Tuning a nanobody against a four helix bundle protein

The starting design was a nanobody (VHH) with no well-defined position on its target, a four helix bundle protein. All structures and binding effects here are model predictions, and experiments might show something different.

Target sequence: MAARHNFRKLTIWKEGIELAKETYSTTKIFPTSETYSLTSQMQMCAVSIPSNIAEGTAKRTGKHFLQYLDNSLGSAFEWETQLIIAFEIGYVSKETFKHLERKVQSIQGMITRFIENIEKNIS

Starting nanobody: QVQLVESGGGLVQAGGSLRLSCAASGFTFPVWRMEWYRQAPGKEREGLAFILGDGHGTRYADSVKGRFTISRDNAKNTVYLQMNSLKPEDTAVYYCNVELKLGFLEVDSYWGQGTQVTVSA

In silico complex, binder last:
């Protein structure tokens, strides 16, 4: 088997874990009416970012790995949309919104560059 | 016109209590989260507590957790800060604050004039 990535060493995985931790901290103050709605959705979405990265490292082909990285990137876009909704309805401050927006956009950029590098290796 | 007017400050001995009020007008009060800040001389403004529009969802800075309680009365358009077990280091001007939407992804921040709290040893 070709050398497999150790997902625990990937920057995108580490940053995904940190975003998930900040998501739990941020959403714990959302109204209880959101427990099974926006709170749950953001937490699940944040967890899926590093989860898809890790699962992808177990795949035998670069093509299959890319499918999981695409899913992770999609989750990062979905999470950003949910953050914007939380900001628009007044659940997060401007300072918190700007901080988290920069983090998720950085994660999106890193995943995109990682995808491009893998695509070069399978062409 | 958005107005925030703090009151209830004063001089109190260490270990004492004060209740601050912030009367709000010029916006849909129950929709928006409200915050309390303070600024001691020579220090940067410090966020203390916030409360979501429906009165649920509160958070406190570590420096005041367990001693201060934020609450709101949406019928009176007023937010409160109950301050217990006061210490000399709580001496500061206390401000209330709201962030209101101006448009998509745009907010503006509004502050009251502040109310002085002085805690003597």
């Amino acid at each position: 088997m070709a050398a497999r990535h150790n997902f625990r060493k990937l920057t995108i995985w580490k940053e995904g874990i940190e975003l998930a931790k900040e998501t739990y901290s941020t959403t714990k103050i959302f109204p209880t009416s959101e427990t099974y709605s926006l709170t749950s959705q953001m937490q699940m979405c944040a967890v899926s970012i590093p989860s898809n990265i890790a699962e992808g490292t177990a795949k035998r082909t670069g093509k299959h790995f890319l499918q999981y990285l695409d899913n992770s990137l999609g989750s990062a876009f979905e999470w950003e949309t949910q953050l914007i909704i939380a900001f628009e309805i007044g659940y997060v401050s401007k300072e918190t919104f700007k901080h988290l927006e920069r983090k998720v956009q950085s994660i999106q950029g890193m995943i995109t560059r990682f995808i491009e590098n893998i695509e070069k290796n399978i062409s | 016109q958005v107005q925030l007017v703090e009151s209830g400050g004063g001089l109190v001995q260490a270990g004492g209590s004060l209740r601050l009020s912030c009367a709000a007008s010029g916006f849909t009060f129950p929709v928006w989260r409200m915050e309390w800040y303070r600024q001691a001389p020579g220090k940067e403004r410090e966020g203390l507590a916030f409360i979501l529009g429906d009165g649920h969802g509160t958070r406190y800075a570590d420096s005041v957790k367990g001693r201060f309680t934020i609450s709101r009365d949406n019928a009176k358009n007023t937010v409160y800060l109950q301050m217990n077990s006061l210490k000399p280091e709580d001496t500061a001007v206390y401000y209330c604050n709201v962030e209101l939407k101006l448009g998509f992804l745009e907010v503006d921040s509004y502050w009251g004039q502040g109310t002085q709290v002085t805690v003597s040893a």

Numbering runs sequentially along each chain, without an antibody scheme. Each candidate was built on the baseline, meaning the best design up to that point, and compared with it.

The first candidate, G103Y+F104H, altered neighbouring CDR3 residues, neither of which had reliable contacts. When introduced into this binder, the pair impaired predicted binding. The pose stayed uncertain, so no contact explained the loss, and neither change could be blamed alone.

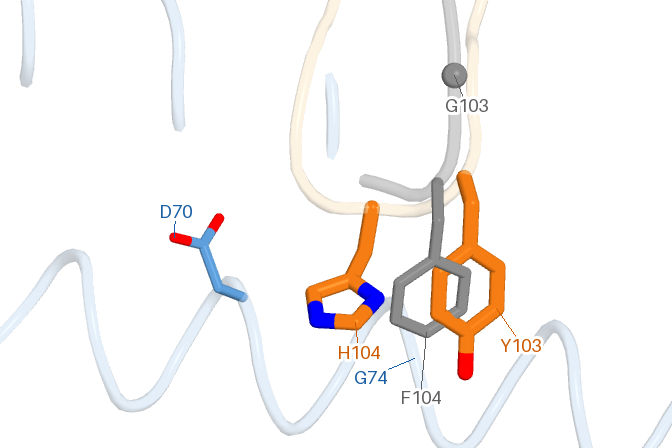
G103Y+F104H with target Asp70 and Gly74, the old binder laid onto the new pose, with old side chains gray, new ones orange and target residues blue. Here and below, any dashes link polar atoms that lie close in one sampled model; the discussion ignores those that don't recur across predictions.

L52T put a small polar residue in place of a CDR2 leucine whose partners could not yet be assigned. Predicted binding worsened. The nanobody still had no settled position, so a need for the larger hydrophobic side chain was only a guess.

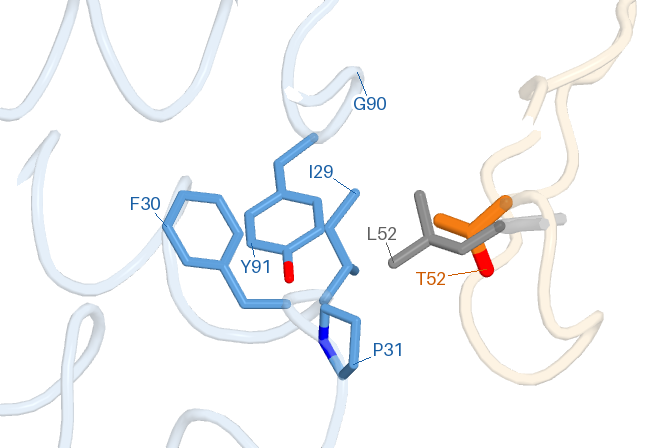
L52T with target Ile29, Phe30, Pro31, Gly90 and Tyr91.

E99K+F104K replaced an acid and an aromatic in CDR3, both without dependable contacts, with lysines. The modelled complex bound less tightly than the baseline. Its geometry was again too uncertain to show whether added positive charge or a lost side chain was responsible.

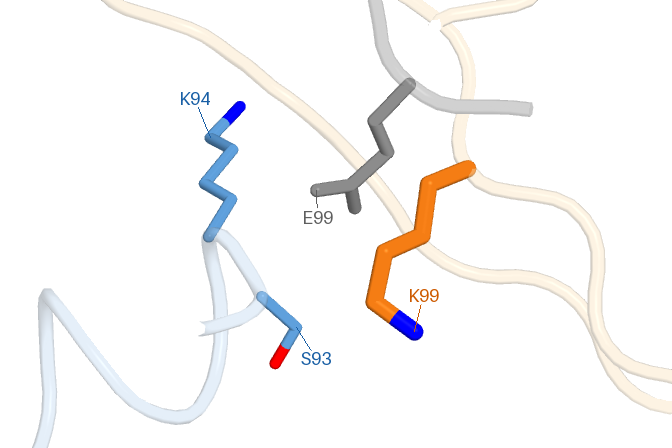
E99K with target Ser93 and Lys94.

L102R+E106D exchanged a CDR3 leucine for arginine and shortened a nearby acid, again with no known contacts to begin from. This improved predicted binding, and the candidate became the baseline. A defined pose emerged in which Arg102 had no consistent partner and Asp106 only grazed target Phe87 and Lys94. An effect on the loop's shape was plausible, but the contribution of each change was unknown.

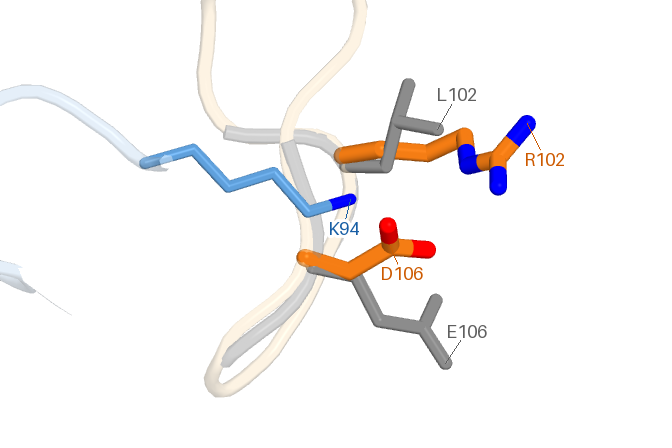
L102R+E106D with target Lys94.

F50V shrank a CDR2 residue that rested against target Ile29. The variant was predicted to bind more strongly than the baseline and was carried forward. Val50 still met Ile29, while the nanobody's Leu105 gained packing against target Glu88. Removing the bulky ring may have let CDR3 settle closer.

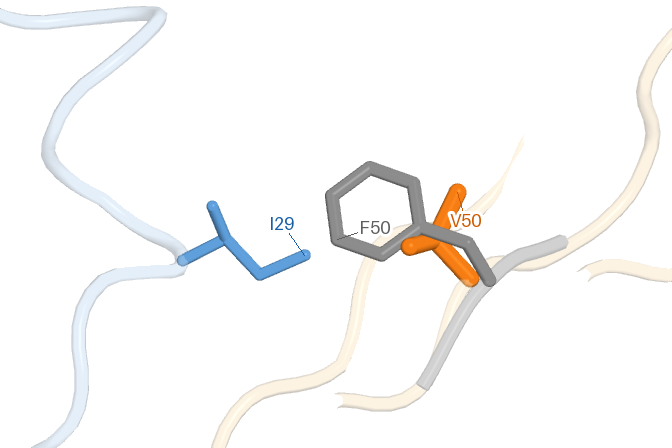
F50V with target Ile29.

F104Y added a hydroxyl to the CDR3 ring that lay against target Ile84 and Glu88. The change severely impaired predicted binding. Tyr104 kept the contact with Glu88 but lost Ile84, suggesting that this spot suited a wholly nonpolar ring. The earlier histidine and lysine fitted that reading, although each had come with another change.

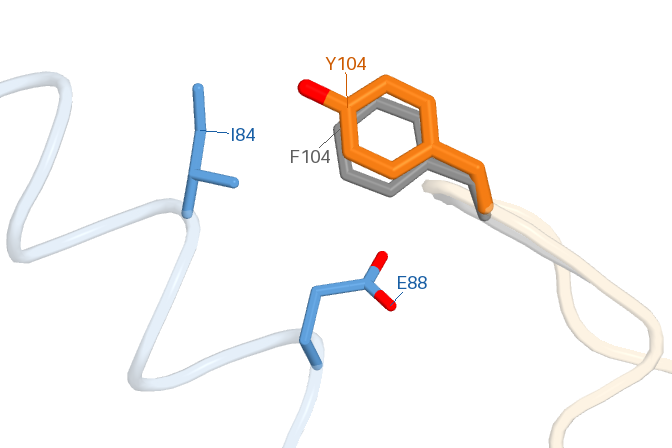
F104Y with target Ile84 and Glu88.

F29Y made the same substitution in CDR1, at a residue with no persistent target contact. Predicted binding improved greatly, and this became the baseline. Tyr29 made no lasting contact either, but the pose shifted. The nanobody's Trp32 now packed against target Ile89 and Gly90, and its Arg33 traded a hydrogen bond to the backbone of target Val92 for one to that of Tyr91. Val50 and Leu52 both left target Ile29. The benefit was presumably indirect, perhaps through the way CDR1 presented Trp32 and Arg33.

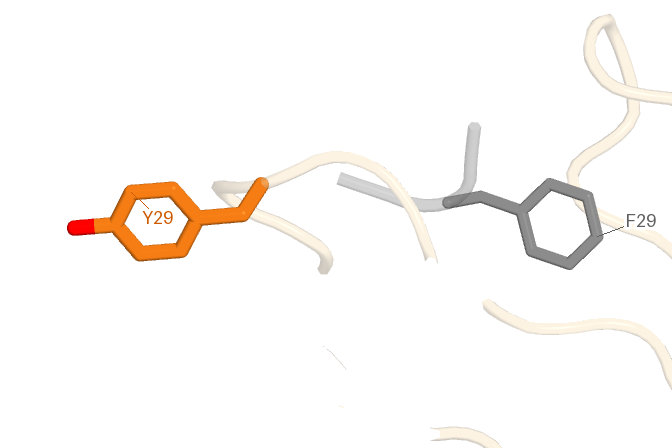
F29Y with the old binder laid onto the new pose and no target residue close enough to draw.

L52K put a charge on the CDR2 residue that now nestled against target Pro31 and Tyr91. The computed complex bound less tightly than the baseline. Lys52 hydrogen bonded to the backbone of target Ile89, and the nanobody's Arg59 to that of target Ile29. However, Arg33 and His56 lost their interactions with target Tyr91, and Gly53 lost its backbone bond to target Gly90. Together with the threonine result, this suggested that position 52 needed hydrophobic packing that new polar contacts could not replace.

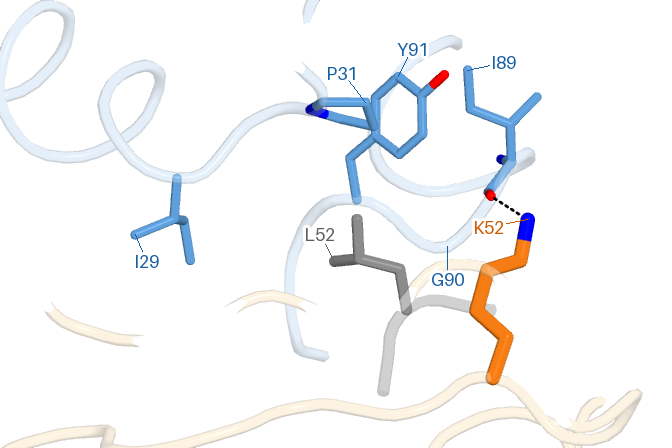
L52K with target Ile29, Pro31, Ile89, Gly90 and Tyr91.

K101R swapped one base for another at the CDR3 position that formed a salt bridge with target Glu88. It did essentially nothing to predicted binding, so the baseline kept lysine. Arg101 preserved the bridge, though the nanobody's Leu105 slipped off target Ile84. The charge seemed to matter more than the group carrying it.

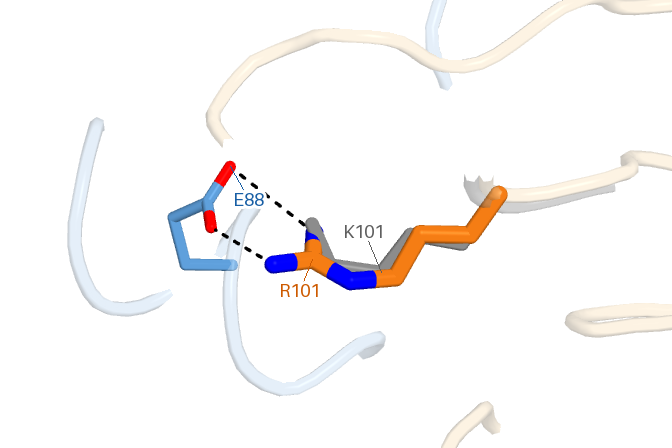
K101R with target Glu88.

G53T+K101W changed that same lysine along with the CDR2 glycine whose backbone bonded to the backbone of target Gly90. The variant was predicted to bind far less strongly than the baseline. Trp101 merely brushed target Glu88, Thr53 bonded to the backbone of target Ile89 in place of Gly90, and Arg33 lost its bond to target Tyr91. Losing the salt bridge and crowding a close backbone approach were both plausible causes, which this candidate could not separate.

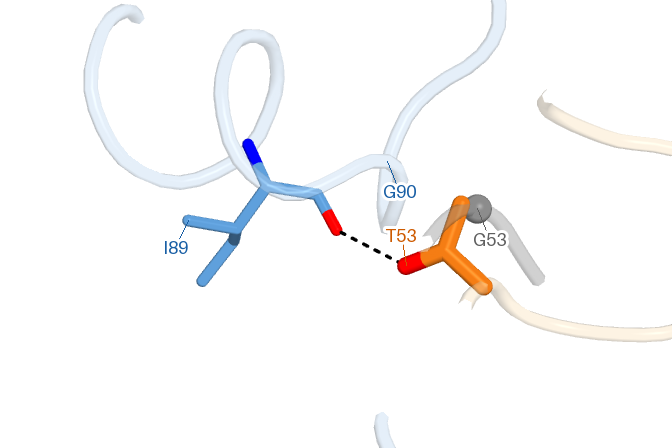
G53T with target Ile89 and Gly90.

L105N+D108E involved two CDR3 residues. Leu105 sat against target Ile84, Phe87, Glu88 and Phe97 and hydrogen bonded to Glu88 through its backbone, whereas Asp108 only skimmed target Lys94. The pair impaired predicted binding. Asn105 kept the backbone bond but none of the packing, Glu108 stayed marginal, and Lys101 gained some packing on target Glu88. A polar amide facing a largely hydrophobic patch was the likelier cause, though it was not tested alone.

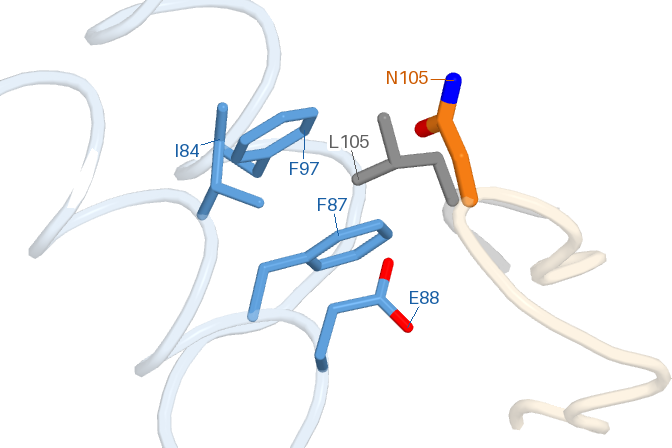
L105N with target Ile84, Phe87, Glu88 and Phe97.

D54Y placed an aromatic ring at a CDR2 position that had made only glancing contact with target Ile89. Predicted binding held about level, and the baseline stayed. Tyr54 packed against Ile89, but the nanobody's Trp32 gave up its own contact there, so the gain and loss may have cancelled.

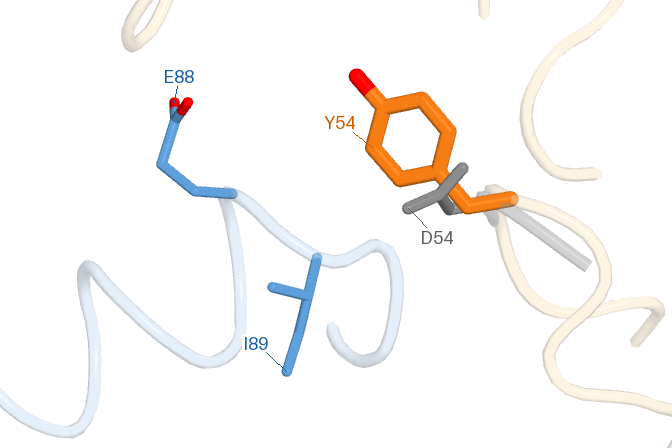
D54Y with target Glu88 and Ile89.

D54L replaced the same lightly engaged aspartate with leucine. The modelled complex bound about as tightly as the baseline, and the change was not kept. Leu54 also packed against target Ile89, and Trp32 picked up target Glu88. Since neither substitution helped, extra packing at this position apparently counted for little.

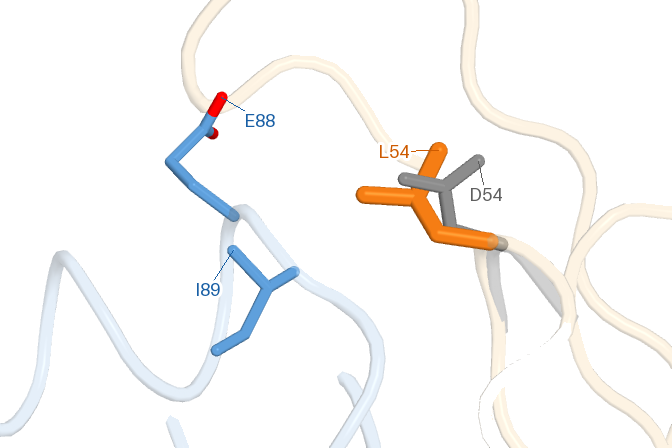
D54L with target Glu88 and Ile89.

E99F replaced the CDR3 glutamate that lay against target Ser93 and hydrogen bonded to the backbone of target Lys94. It sharply reduced predicted binding. Phe99 found no stable partner and the pose moved. The nanobody's Trp32 left target Ile89 for Phe87 and Ser93, Arg33 came off target Val92, and Leu52 came off target Pro31. The glutamate probably anchored the pose by accepting a backbone hydrogen bond, something neither phenylalanine nor the earlier lysine side chain could do.

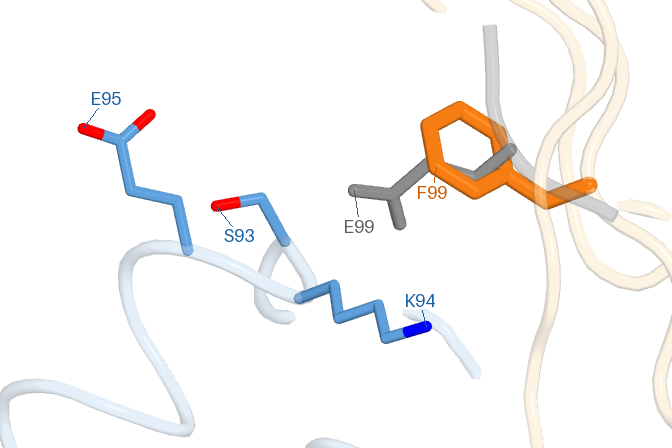
E99F with target Ser93, Lys94 and Glu95.

S109T added a methyl group to a CDR3 serine resting against target Lys94. The variant was predicted to bind about as strongly as the baseline and was not adopted. Thr109 kept the same partner, and Trp32 gained contact with target Glu88. There seemed to be room for the methyl but little for it to contribute.

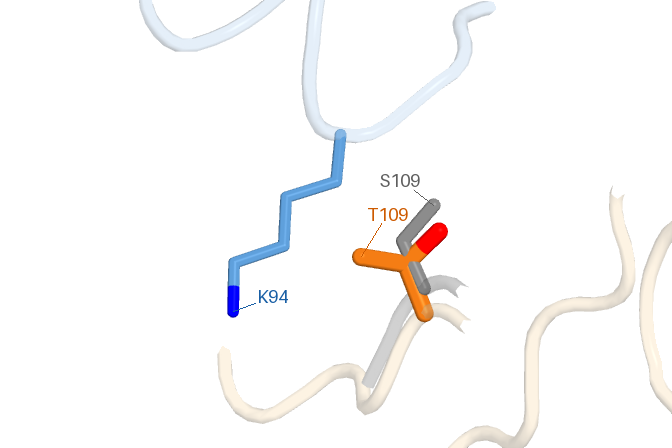
S109T with target Lys94.

The best design overall was therefore the starting nanobody with F29Y+F50V+L102R+E106D. It had a confidently modelled interface and far better predicted binding than the start.

Final nanobody: QVQLVESGGGLVQAGGSLRLSCAASGFTYPVWRMEWYRQAPGKEREGLAVILGDGHGTRYADSVKGRFTISRDNAKNTVYLQMNSLKPEDTAVYYCNVELKRGFLDVDSYWGQGTQVTVSA

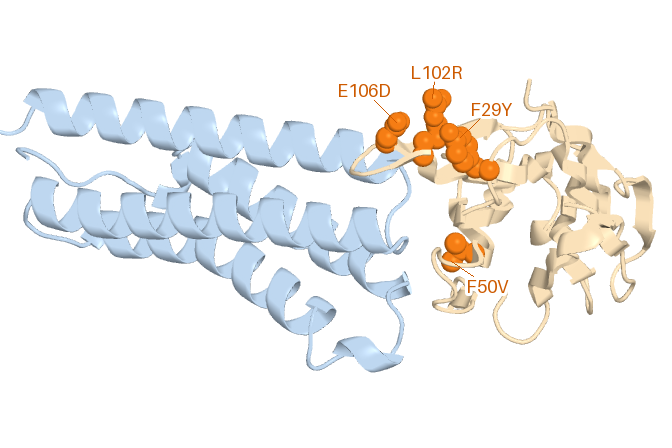
The whole final complex, with the target pale blue, the binder pale orange and side chains that differ from the start as orange spheres.

Taken together, the predictions favored a binder that covered the target's helical patch of Ile84, Phe87, Glu88 and Phe97 with nonpolar side chains. Nanobody Phe104 and Leu105 did that job, with Val107 also against Phe87. Beside them, the models preferred a base at 101, either lysine or arginine, to pair with target Glu88, and glutamate at 99 to reach the backbone of target Lys94.

The target loop from Gly90 to Ser93 was held by backbone hydrogen bonds and close packing. Here the favored arrangement had hydrophobic Leu52 against target Pro31 and Tyr91, and Gly53 bonded to target Gly90. Nanobody Trp32, Arg33 and His56 also gripped this region, while Arg59 bonded to the backbone of target Lys28 and Phe30. Those residues were never varied, so their importance rested on modelled contacts alone.

The predictions argued against polar replacements at 52 and 104, even a single added hydroxyl at 104, and against a ring at 99. Paired changes also cautioned against a polar residue at 105, a branched one at 53 and loss of the charge at 101. Positions 54 and 109 tolerated the substitutions tried without benefit. Finally, the models favored Tyr29, Val50 and the Arg102 and Asp106 pair, although none was a main contact in the final complex, so residues that may position the binding loops deserve as much attention as those touching the target.